Student: The target is the HTH-type transcriptional regulator LrpC from Bacillales: MKIDTTDKKILELLTVNGRMSYVDIAKELGLSRVAIRERINQLIEDEVIEKFSVVINSDKIGKKVSAFFEVDCEPTSLVSVAETLAENPKVASCYQMTGPSTLHMHVLVEDFEQLEHFINEELYALKGITRVESHILLRRFKSRSGLKL

The starting minibinder is: GDEDEDENNVQLVTRDGALLLRALFGPPRPRPPQPIDPNLRVDRDMLEKIAGYARMLKRLAKRLPSPAARRSAARLLRGVRRIYRRLAALAAAQ

Structure prediction before any mutation:
């Protein structure tokens, strides 16, 4: 799948401002609004743009504890564990990676009581977990989204 | 020593633009302790999060379903308390 220079410029503008109107993109690039709409529709259809969404400051909505987990599983349990964790509403993301730990997930909860419940009742209750590593967010220096374009 | 091994399972790390408290539930890793940056600014929110995590680990050391997991939580608690004391001392020196 190949995108051209105009498509790259559209993507760059939307990465900075995902609510930028087609009219404003068209003005910036010297193209018609119809041309911009058609290009964006194609980028969505080709799944170059997967979706439009928001980045939420979880602290401001009362989710004050952010924990990143790396979880090793017995190979025969990995898919079952990953699917169970992925459906848990406390789990913001869950993915398999190569390296020393197999599953990585990001957990957002209100406080350490909820984190305790997650660890005790929702993580260690799963069969096949052999190792757990947690990283508790203490301070963020830079936004975790939109920085690497 | 055993205190050095506990610190190897609990470390401050910087990754992806964030300061994180890393805790490994499991056997201690044979790694040297990472020194705490003497210029690290320590604030009350950071210390409160570490203290909250320590209280959670104290409860987990009693409640996790397996004895190995309970022992891991107890070991991590000692490491987290050591990190807390070192950061509190750093804050007092600033």
């Amino acid at each position: 799948m190949k995108i051209d220079t105009t498509d790259k410029k559209i993507l760059e503008l939307l990465t900075v401002n995902g609510r930028m109107s087609y009219v404003d993109i068209a003005k910036e690039l010297g193209l018609s609004r119809v041309a911009i709409r058609e290009r964006i529709n194609q980028l969505i259809e080709d799944e170059v743009i997967e979706k439009f969404s928001v980045v939420i400051n979880s602290d401001k909505i009362g989710k004050k504890v952010s924990a990143f987990f790396e979880v090793d599983c017995e190979p025969t349990s990995l898919v079952s564990v990953a699917e169970t964790l992925a459906e848990n509403p406390k789990v913001a993301s869950c993915y398999q990676m190569t390296g020393p730990s197999t599953l990585h997930m990001h957990v957002l909860v209100e406080d350490f009581e909820q984190l305790e419940h997650f660890i005790n009742e929702e993580l260690y209750a799963l069969k096949g977990i052999t190792r757990v590593e947690s990283h508790i967010l203490l301070r963020r220096f830079k936004s975790r989204s939109g920085l690497k374009l | 020593g055993d205190e050095d091994e506990d610190e190897n399972n609990v470390q401050l790390v910087t990754r992806d633009g964030a300061l994180l408290l890393r805790a490994l539930f499991g056997p201690p890793r044979p790694r040297p302790p990472q020194p705490i940056d003497p210029n690290l600014r320590v604030d009350r929110d950071m210390l409160e999060k570490i203290a909250g995590y320590a209280r959670m680990l104290k409860r987990l050391a009693k409640r996790l379903p397996s004895p190995a997991a309970r022992r891991s939580a107890a070991r991590l608690l000692r490491g987290v308390r050591r990190i807390y004391r070192r950061l509190a001392a750093l804050a007092a020196a600033q």

Tutor: All the structures and binding effects here are computed rather than measured, so they may be mistaken.

Student: Would the binder variant Gly17Phe with Leu20Val be predicted to bind less well than the starting design?

Tutor: Yes, less well. Phe17, in a loop, keeps its backbone hydrogen bonds to the target's Phe141 and Lys142. On the adjoining strand, Val20 falls short of the target's Phe68, which leucine reached, so lost nonpolar contact may contribute. The starting design remains our template, the best so far.

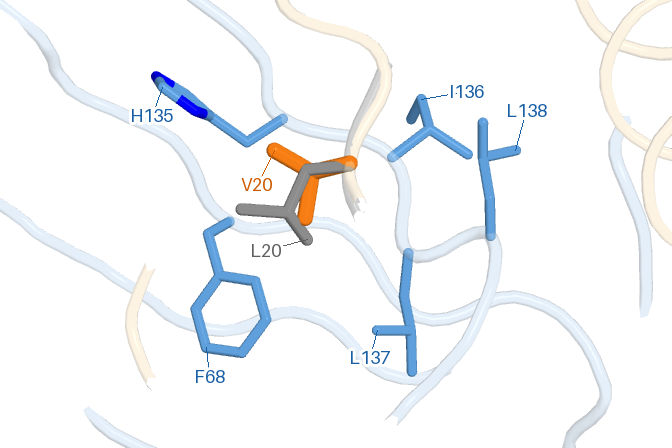
Leu20Val near the target's Phe68, His135 and Leu137, with the old side chain gray, the new one orange and target residues blue. Only one of the repeated predictions is pictured each time, with dashes for its possible hydrogen bonds; a bond that most other predictions lack is treated as absent in the text.

Student: Do Ala18Glu and Leu20Tyr strengthen predicted binding?

Tutor: Yes, they strengthen it, and both enter the template. Ala18 simply touched the target's Arg140; glutamate adds a salt bridge to it and reaches Leu137. Tyr20 keeps leucine's target partners, Phe68, His135, Ile136 and Leu137, and its ring may suit that partly aromatic patch. Either mutation could be responsible, and the gain comes despite lost salt bridges at the binder's Arg15 and Arg29.

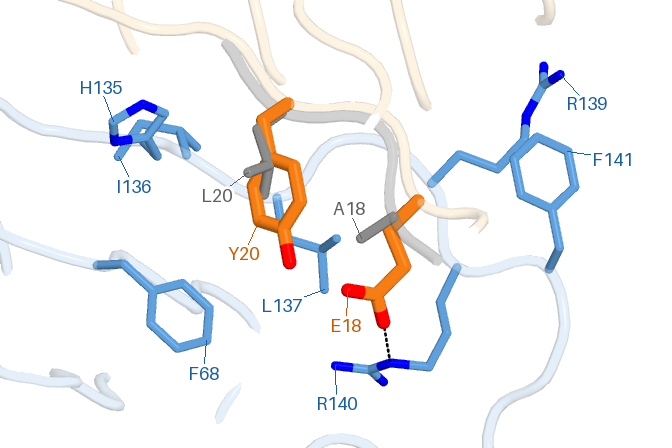
Ala18Glu and Leu20Tyr with the target's Phe68, His135, Leu137 and Arg140.

Student: If Phe25Leu and Tyr53Trp were made, would modelled binding suffer?

Tutor: Yes, severely, with no reliable placement on the target. Phe25 pairs its backbone with the target's Val132 and rests against it. Tyr53, on the second helix, touches the target's Phe112 and Ile136 and hydrogen-bonds to Ser134. Tryptophan is bulkier and lacks the hydroxyl, though either change could be at fault.

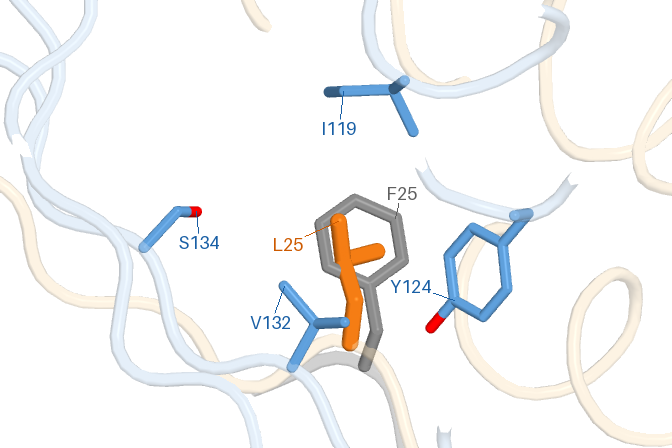
Phe25Leu near the target's Ile119, Tyr124 and Val132.

Student: Is Leu19Phe with Val42Thr worth synthesizing for tighter binding?

Tutor: No, it is predicted to bind worse. Phe19 keeps the backbone bonds to the target's Leu138 and Arg139 and extends side-chain contact from Leu138 to Arg139 and Phe141. Loop residue 42 only grazes Arg139 either way. The binder's Arg22 now approaches the target's Arg131, a possible repulsion, but the contacts offer no firm explanation.

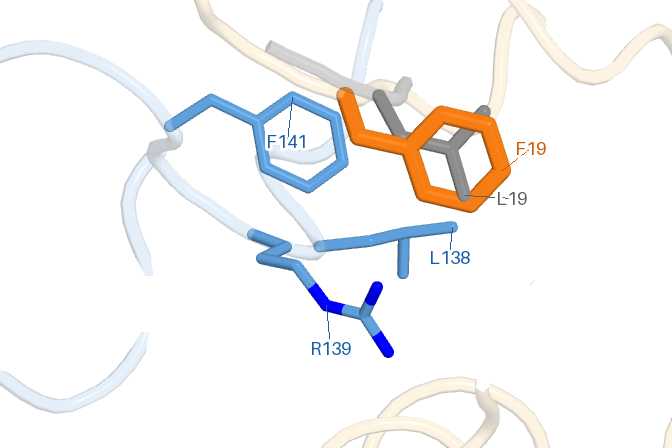
Leu19Phe beside the target's Leu138, Arg139 and Phe141.

Student: Are Gly17Phe and Glu18Asp expected to increase affinity?

Tutor: No, a large decrease is expected, and the binding position becomes uncertain. Aspartate keeps the charge but may be too short for Glu18's salt bridge with the target's Arg140. Phenylalanine also restricts a loop where glycine allowed unusual backbone angles.

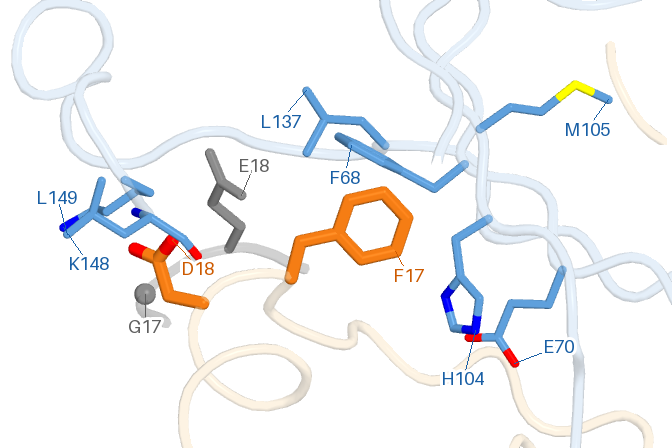
Gly17Phe and Glu18Asp laid onto the earlier design's pose, with the target's Phe68, Glu70 and Leu137.

Student: Would Leu21Ala with Met46Arg be predicted to bind less well than the template?

Tutor: Yes, far less well, with no trustworthy complex. Leu21 on the strand and Met46 on the second helix both lie against the target's Leu138. Alanine would strip away nonpolar cover, while arginine would bring positive charge near the target's Arg139.

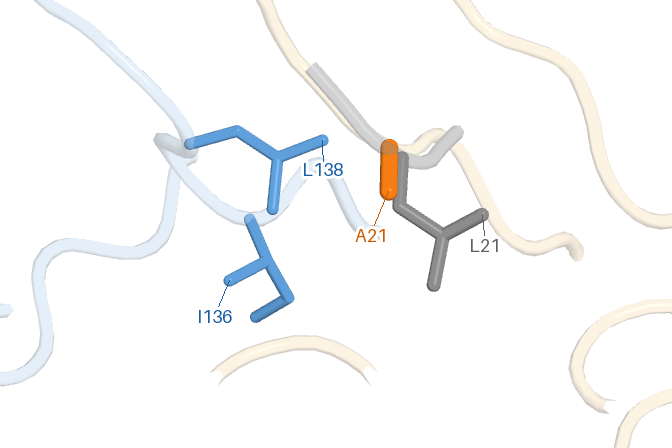
Leu21Ala beside the target's Ile136 and Leu138.

Student: Do Gly17Ile and Ile50Tyr strengthen binding in the model?

Tutor: No, it gets much weaker, and the binder finds no convincing position. Ile50, on the second helix, also meets the target's Leu138, where tyrosine may not fit. Branched isoleucine could also strain the binder's loop near the target's Phe141.

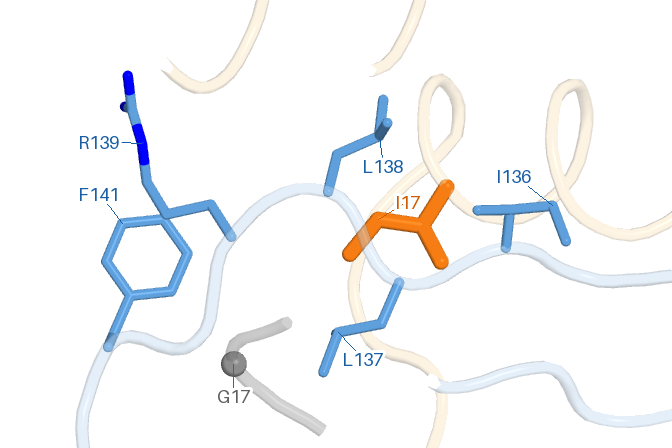
Gly17Ile laid onto the earlier design's pose, near the target's Leu138, Arg139 and Phe141.

Student: With Met46Ile and Tyr53Arg, would predicted binding suffer?

Tutor: Yes, greatly. Both residues keep their target partners: Leu138 and Arg139 for Ile46, and Phe112, Ile136 and Ser134 for Arg53. However, a charge now replaces an aromatic ring in largely nonpolar surroundings, which is plausibly costly. The binder's Leu60 and Leu64 also lose touch with the target's Asn120.

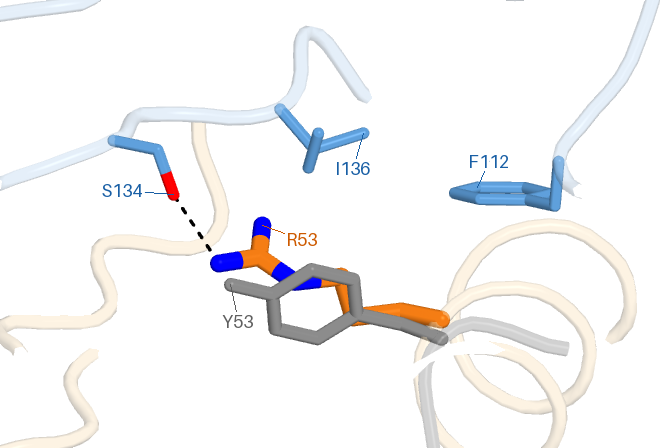
Tyr53Arg among the target's Phe112, Ser134 and Ile136.

Student: Is the Glu18Val and Tyr20Ser variant worth making?

Tutor: No, it is predicted to bind far worse. Val18 cannot form the salt bridge to the target's Arg140 and touches His135 instead. Ser20 hydrogen-bonds to that histidine but gives up the target's Phe68, Ile136 and Leu137. The new bond seems poor compensation for the lost charge pairing and ring contact.

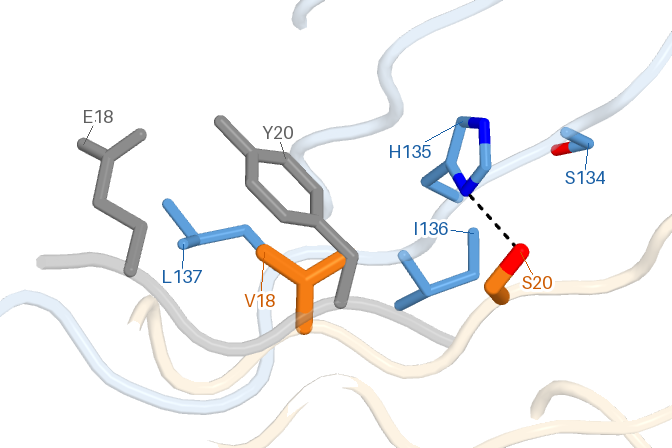
Glu18Val and Tyr20Ser, with the old binder laid onto the new pose, beside the target's His135, Ile136 and Leu137.

Student: Should I expect Gly52Met and Leu60Tyr to raise affinity?

Tutor: No, expect a large decrease. Met52 makes fuller contact with the target's Phe112 than glycine did, but Tyr60 keeps only Asn120, losing Glu116 and Ile119. The binder's Leu64 and Pro65 also leave the target's Tyr124, suggesting that added bulk displaces this end of the helix.

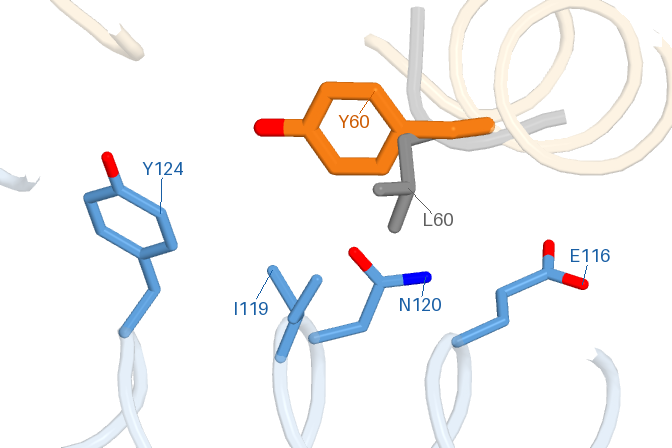
Leu60Tyr near the target's Glu116, Ile119, Asn120 and Tyr124.

Student: Would Arg31Gln with Ala69Val be predicted to bind less well?

Tutor: No, better, and this variant becomes the template. Loop residue Arg31 only brushed the target's Glu133, and glutamine has no lasting contact. On the third helix, Val69 meets the target's Tyr124 as alanine did. Its larger nonpolar surface may cover the ring better, although neither mutation is tested alone.

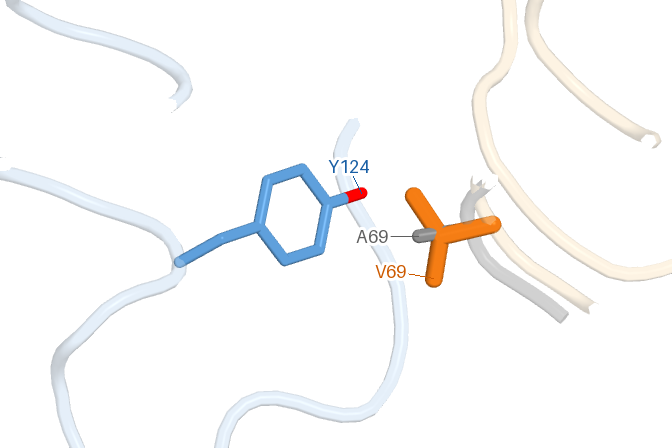
Ala69Val against the target's Tyr124.

Student: Do Met56Ala and Leu76Val strengthen computed binding?

Tutor: Yes, they do, and both are carried forward. Ala56 keeps methionine's contacts with the target's Phe112 and Glu116 but gives up Leu115 and Ile119. Meanwhile, the binder's Tyr53 reaches Leu115, and Leu60 regains contact with the target's Asn120, so the second helix may settle more snugly. Residue 76 has no steady target contact before or after, but could act through the binder's fold.

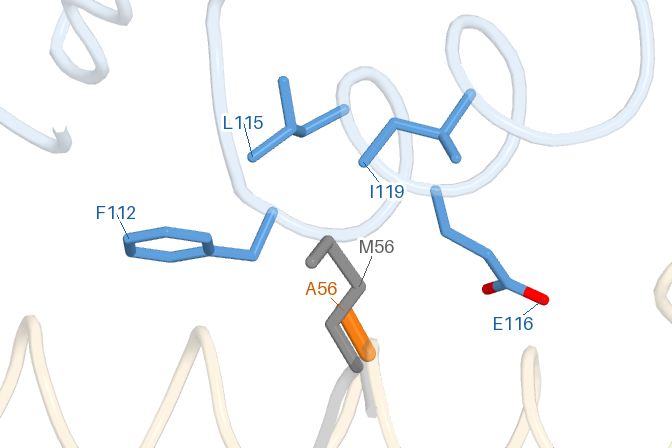
Met56Ala facing the target's Phe112, Leu115, Glu116 and Ile119.

Student: If Glu18Pro and Ala56Asp were introduced, would predicted binding suffer?

Tutor: Yes, heavily, leaving no dependable binding arrangement. Proline removes Glu18's salt bridges, which now involve the target's Arg144 as well as Arg140, and fits poorly in strands. Asp56 would put negative charge beside the target's Glu116 and nonpolar Phe112.

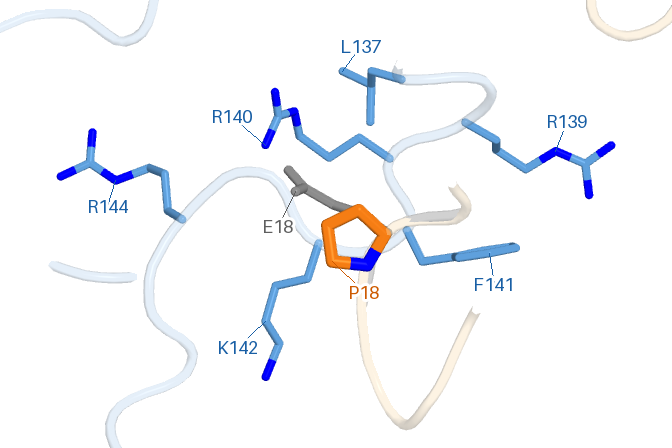
Glu18Pro near the target's Leu137, Arg140 and Arg144.

Student: Is Met46Phe with Gly52Ser worth synthesizing to tighten binding?

Tutor: Probably not; predicted binding looks unchanged, so the template stays. Phe46 retains contact with the target's Leu138 and adds Arg139, while Ser52 meets Phe112 more fully than glycine. Both seem tolerated, but the extra contact brings no net gain.

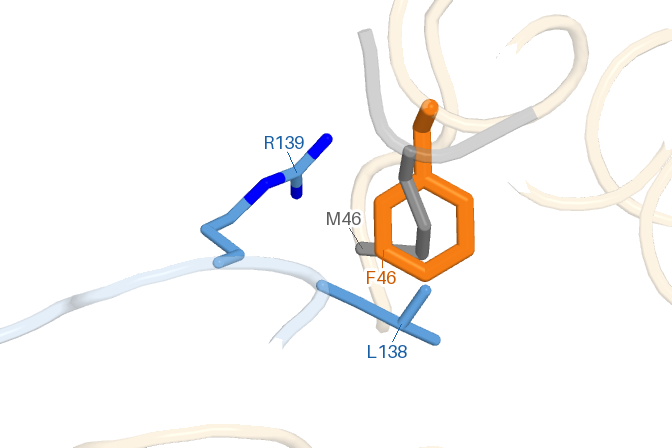
Met46Phe beside the target's Leu138 and Arg139.

Student: Are Gly17Ala and Met46Leu expected to increase affinity?

Tutor: No, a steep drop is expected, with no credible docking. Leucine keeps position 46 nonpolar beside the target's Leu138, and phenylalanine seemed acceptable there. That points suspicion at Ala17, whose methyl group might disturb the loop's backbone bonds to the target's Phe141 and Lys142.

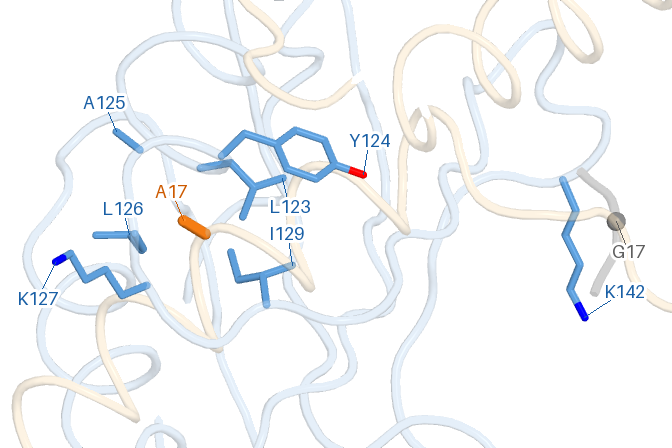
Gly17Ala laid onto the earlier design's pose, with the target's Tyr124, Lys127 and Lys142.

Student: Would Gly17Asn with Ala23Tyr bind less well in the prediction?

Tutor: Yes, far less well. Asn17 touches the target's Lys142 but loses the backbone bond to it. Tyr23 keeps alanine's backbone pairing with the target's Ser134, adds another hydrogen bond there and reaches Ile136. The binder's Tyr53 loses its hold on those same residues, so the tyrosines may compete for space.

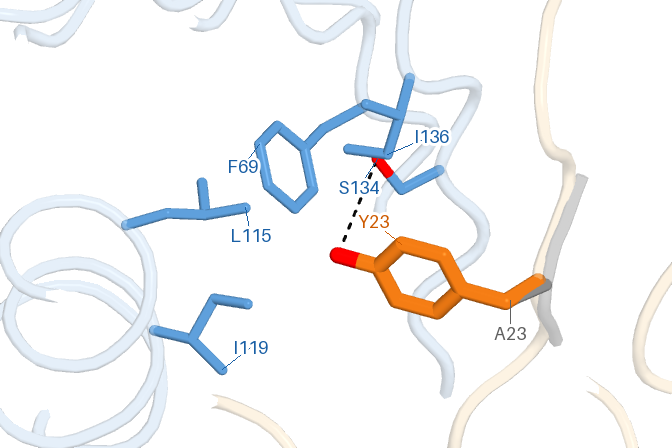
Ala23Tyr near the target's Leu115, Ser134 and Ile136.

Student: Do Tyr20Leu and Leu60Met strengthen predicted binding?

Tutor: No, it gets weaker. Leu20 keeps the target's Phe68, His135 and Leu137 but loses Ile136. Met60 retains leucine's partners, yet the binder's Leu64 and Pro65 part from the target's Tyr124. The result fits a preference for tyrosine at 20, though either loss could matter.

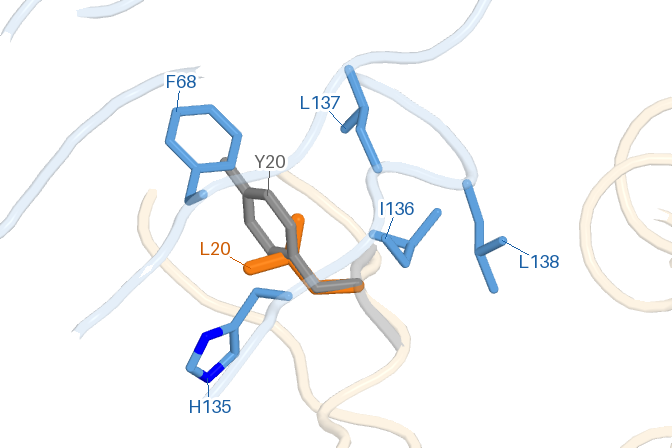
Tyr20Leu with the target's Phe68, His135, Ile136 and Leu137.

Student: With Ala23Val and Pro27Tyr, would modelled binding suffer?

Tutor: Yes, badly. Val23 preserves the backbone pairing with the target's Ser134, and Tyr27 reaches the target's Arg131, where proline had no steady contact. These contacts don't explain the drop. Valine may crowd the site, or the loop may need proline's rigidity.

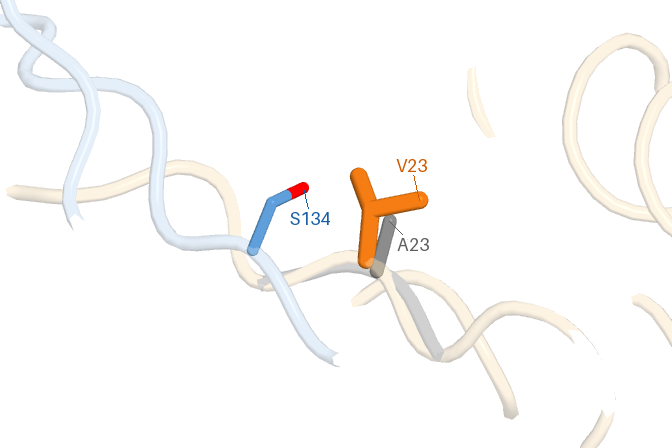
Ala23Val beside the target's Ser134.

Student: Which design comes out best overall?

Tutor: The one carrying Ala18Glu, Leu20Tyr, Arg31Gln, Met56Ala, Ala69Val and Leu76Val. It is predicted to bind far better than the start, with a confidently modelled interface.

Its sequence is: GDEDEDENNVQLVTRDGELYLRALFGPPRPQPPQPIDPNLRVDRDMLEKIAGYARALKRLAKRLPSPAVRRSAARVLRGVRRIYRRLAALAAAQ

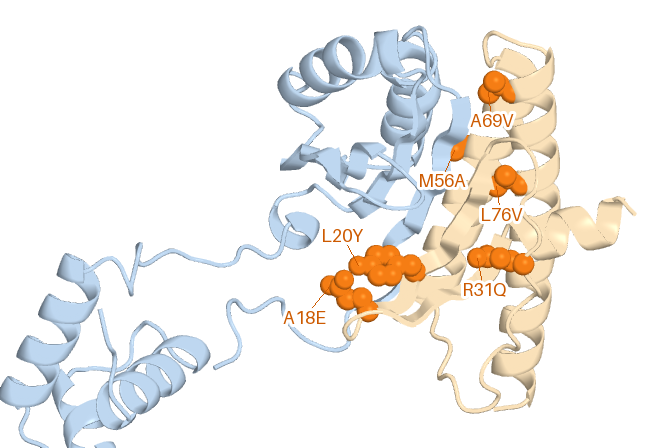
The whole final complex, with the target pale blue, the binder pale orange and side chains that differ from the start as orange spheres.

Student: What does this target want from a binder?

Tutor: The predictions favor a binder strand whose backbone pairs with the target from Val132 to Lys142. Along it, they favor glutamate at binder position 18 for the target's Arg140 and Arg144, tyrosine at 20 for Phe68 and His135, a small residue at 23, and phenylalanine at 25. The binder's Leu19, Leu21, Met46 and Ile50 give the target's Leu138 nonpolar cover.

On the binder's helices, they favor Tyr53 against the target's Phe112 and Ser134, small Ala56, Leu60 against Ile119, and Val69 against Tyr124. The binder's Arg59 and Arg63 complement the target's Glu116.

They argue against replacing the binder's Gly17, shrinking 20 or 21, adding bulk at 23 or 60, and placing charge at 46, 53 or 56. Since the mutations come in pairs, each of these preferences remains an inference.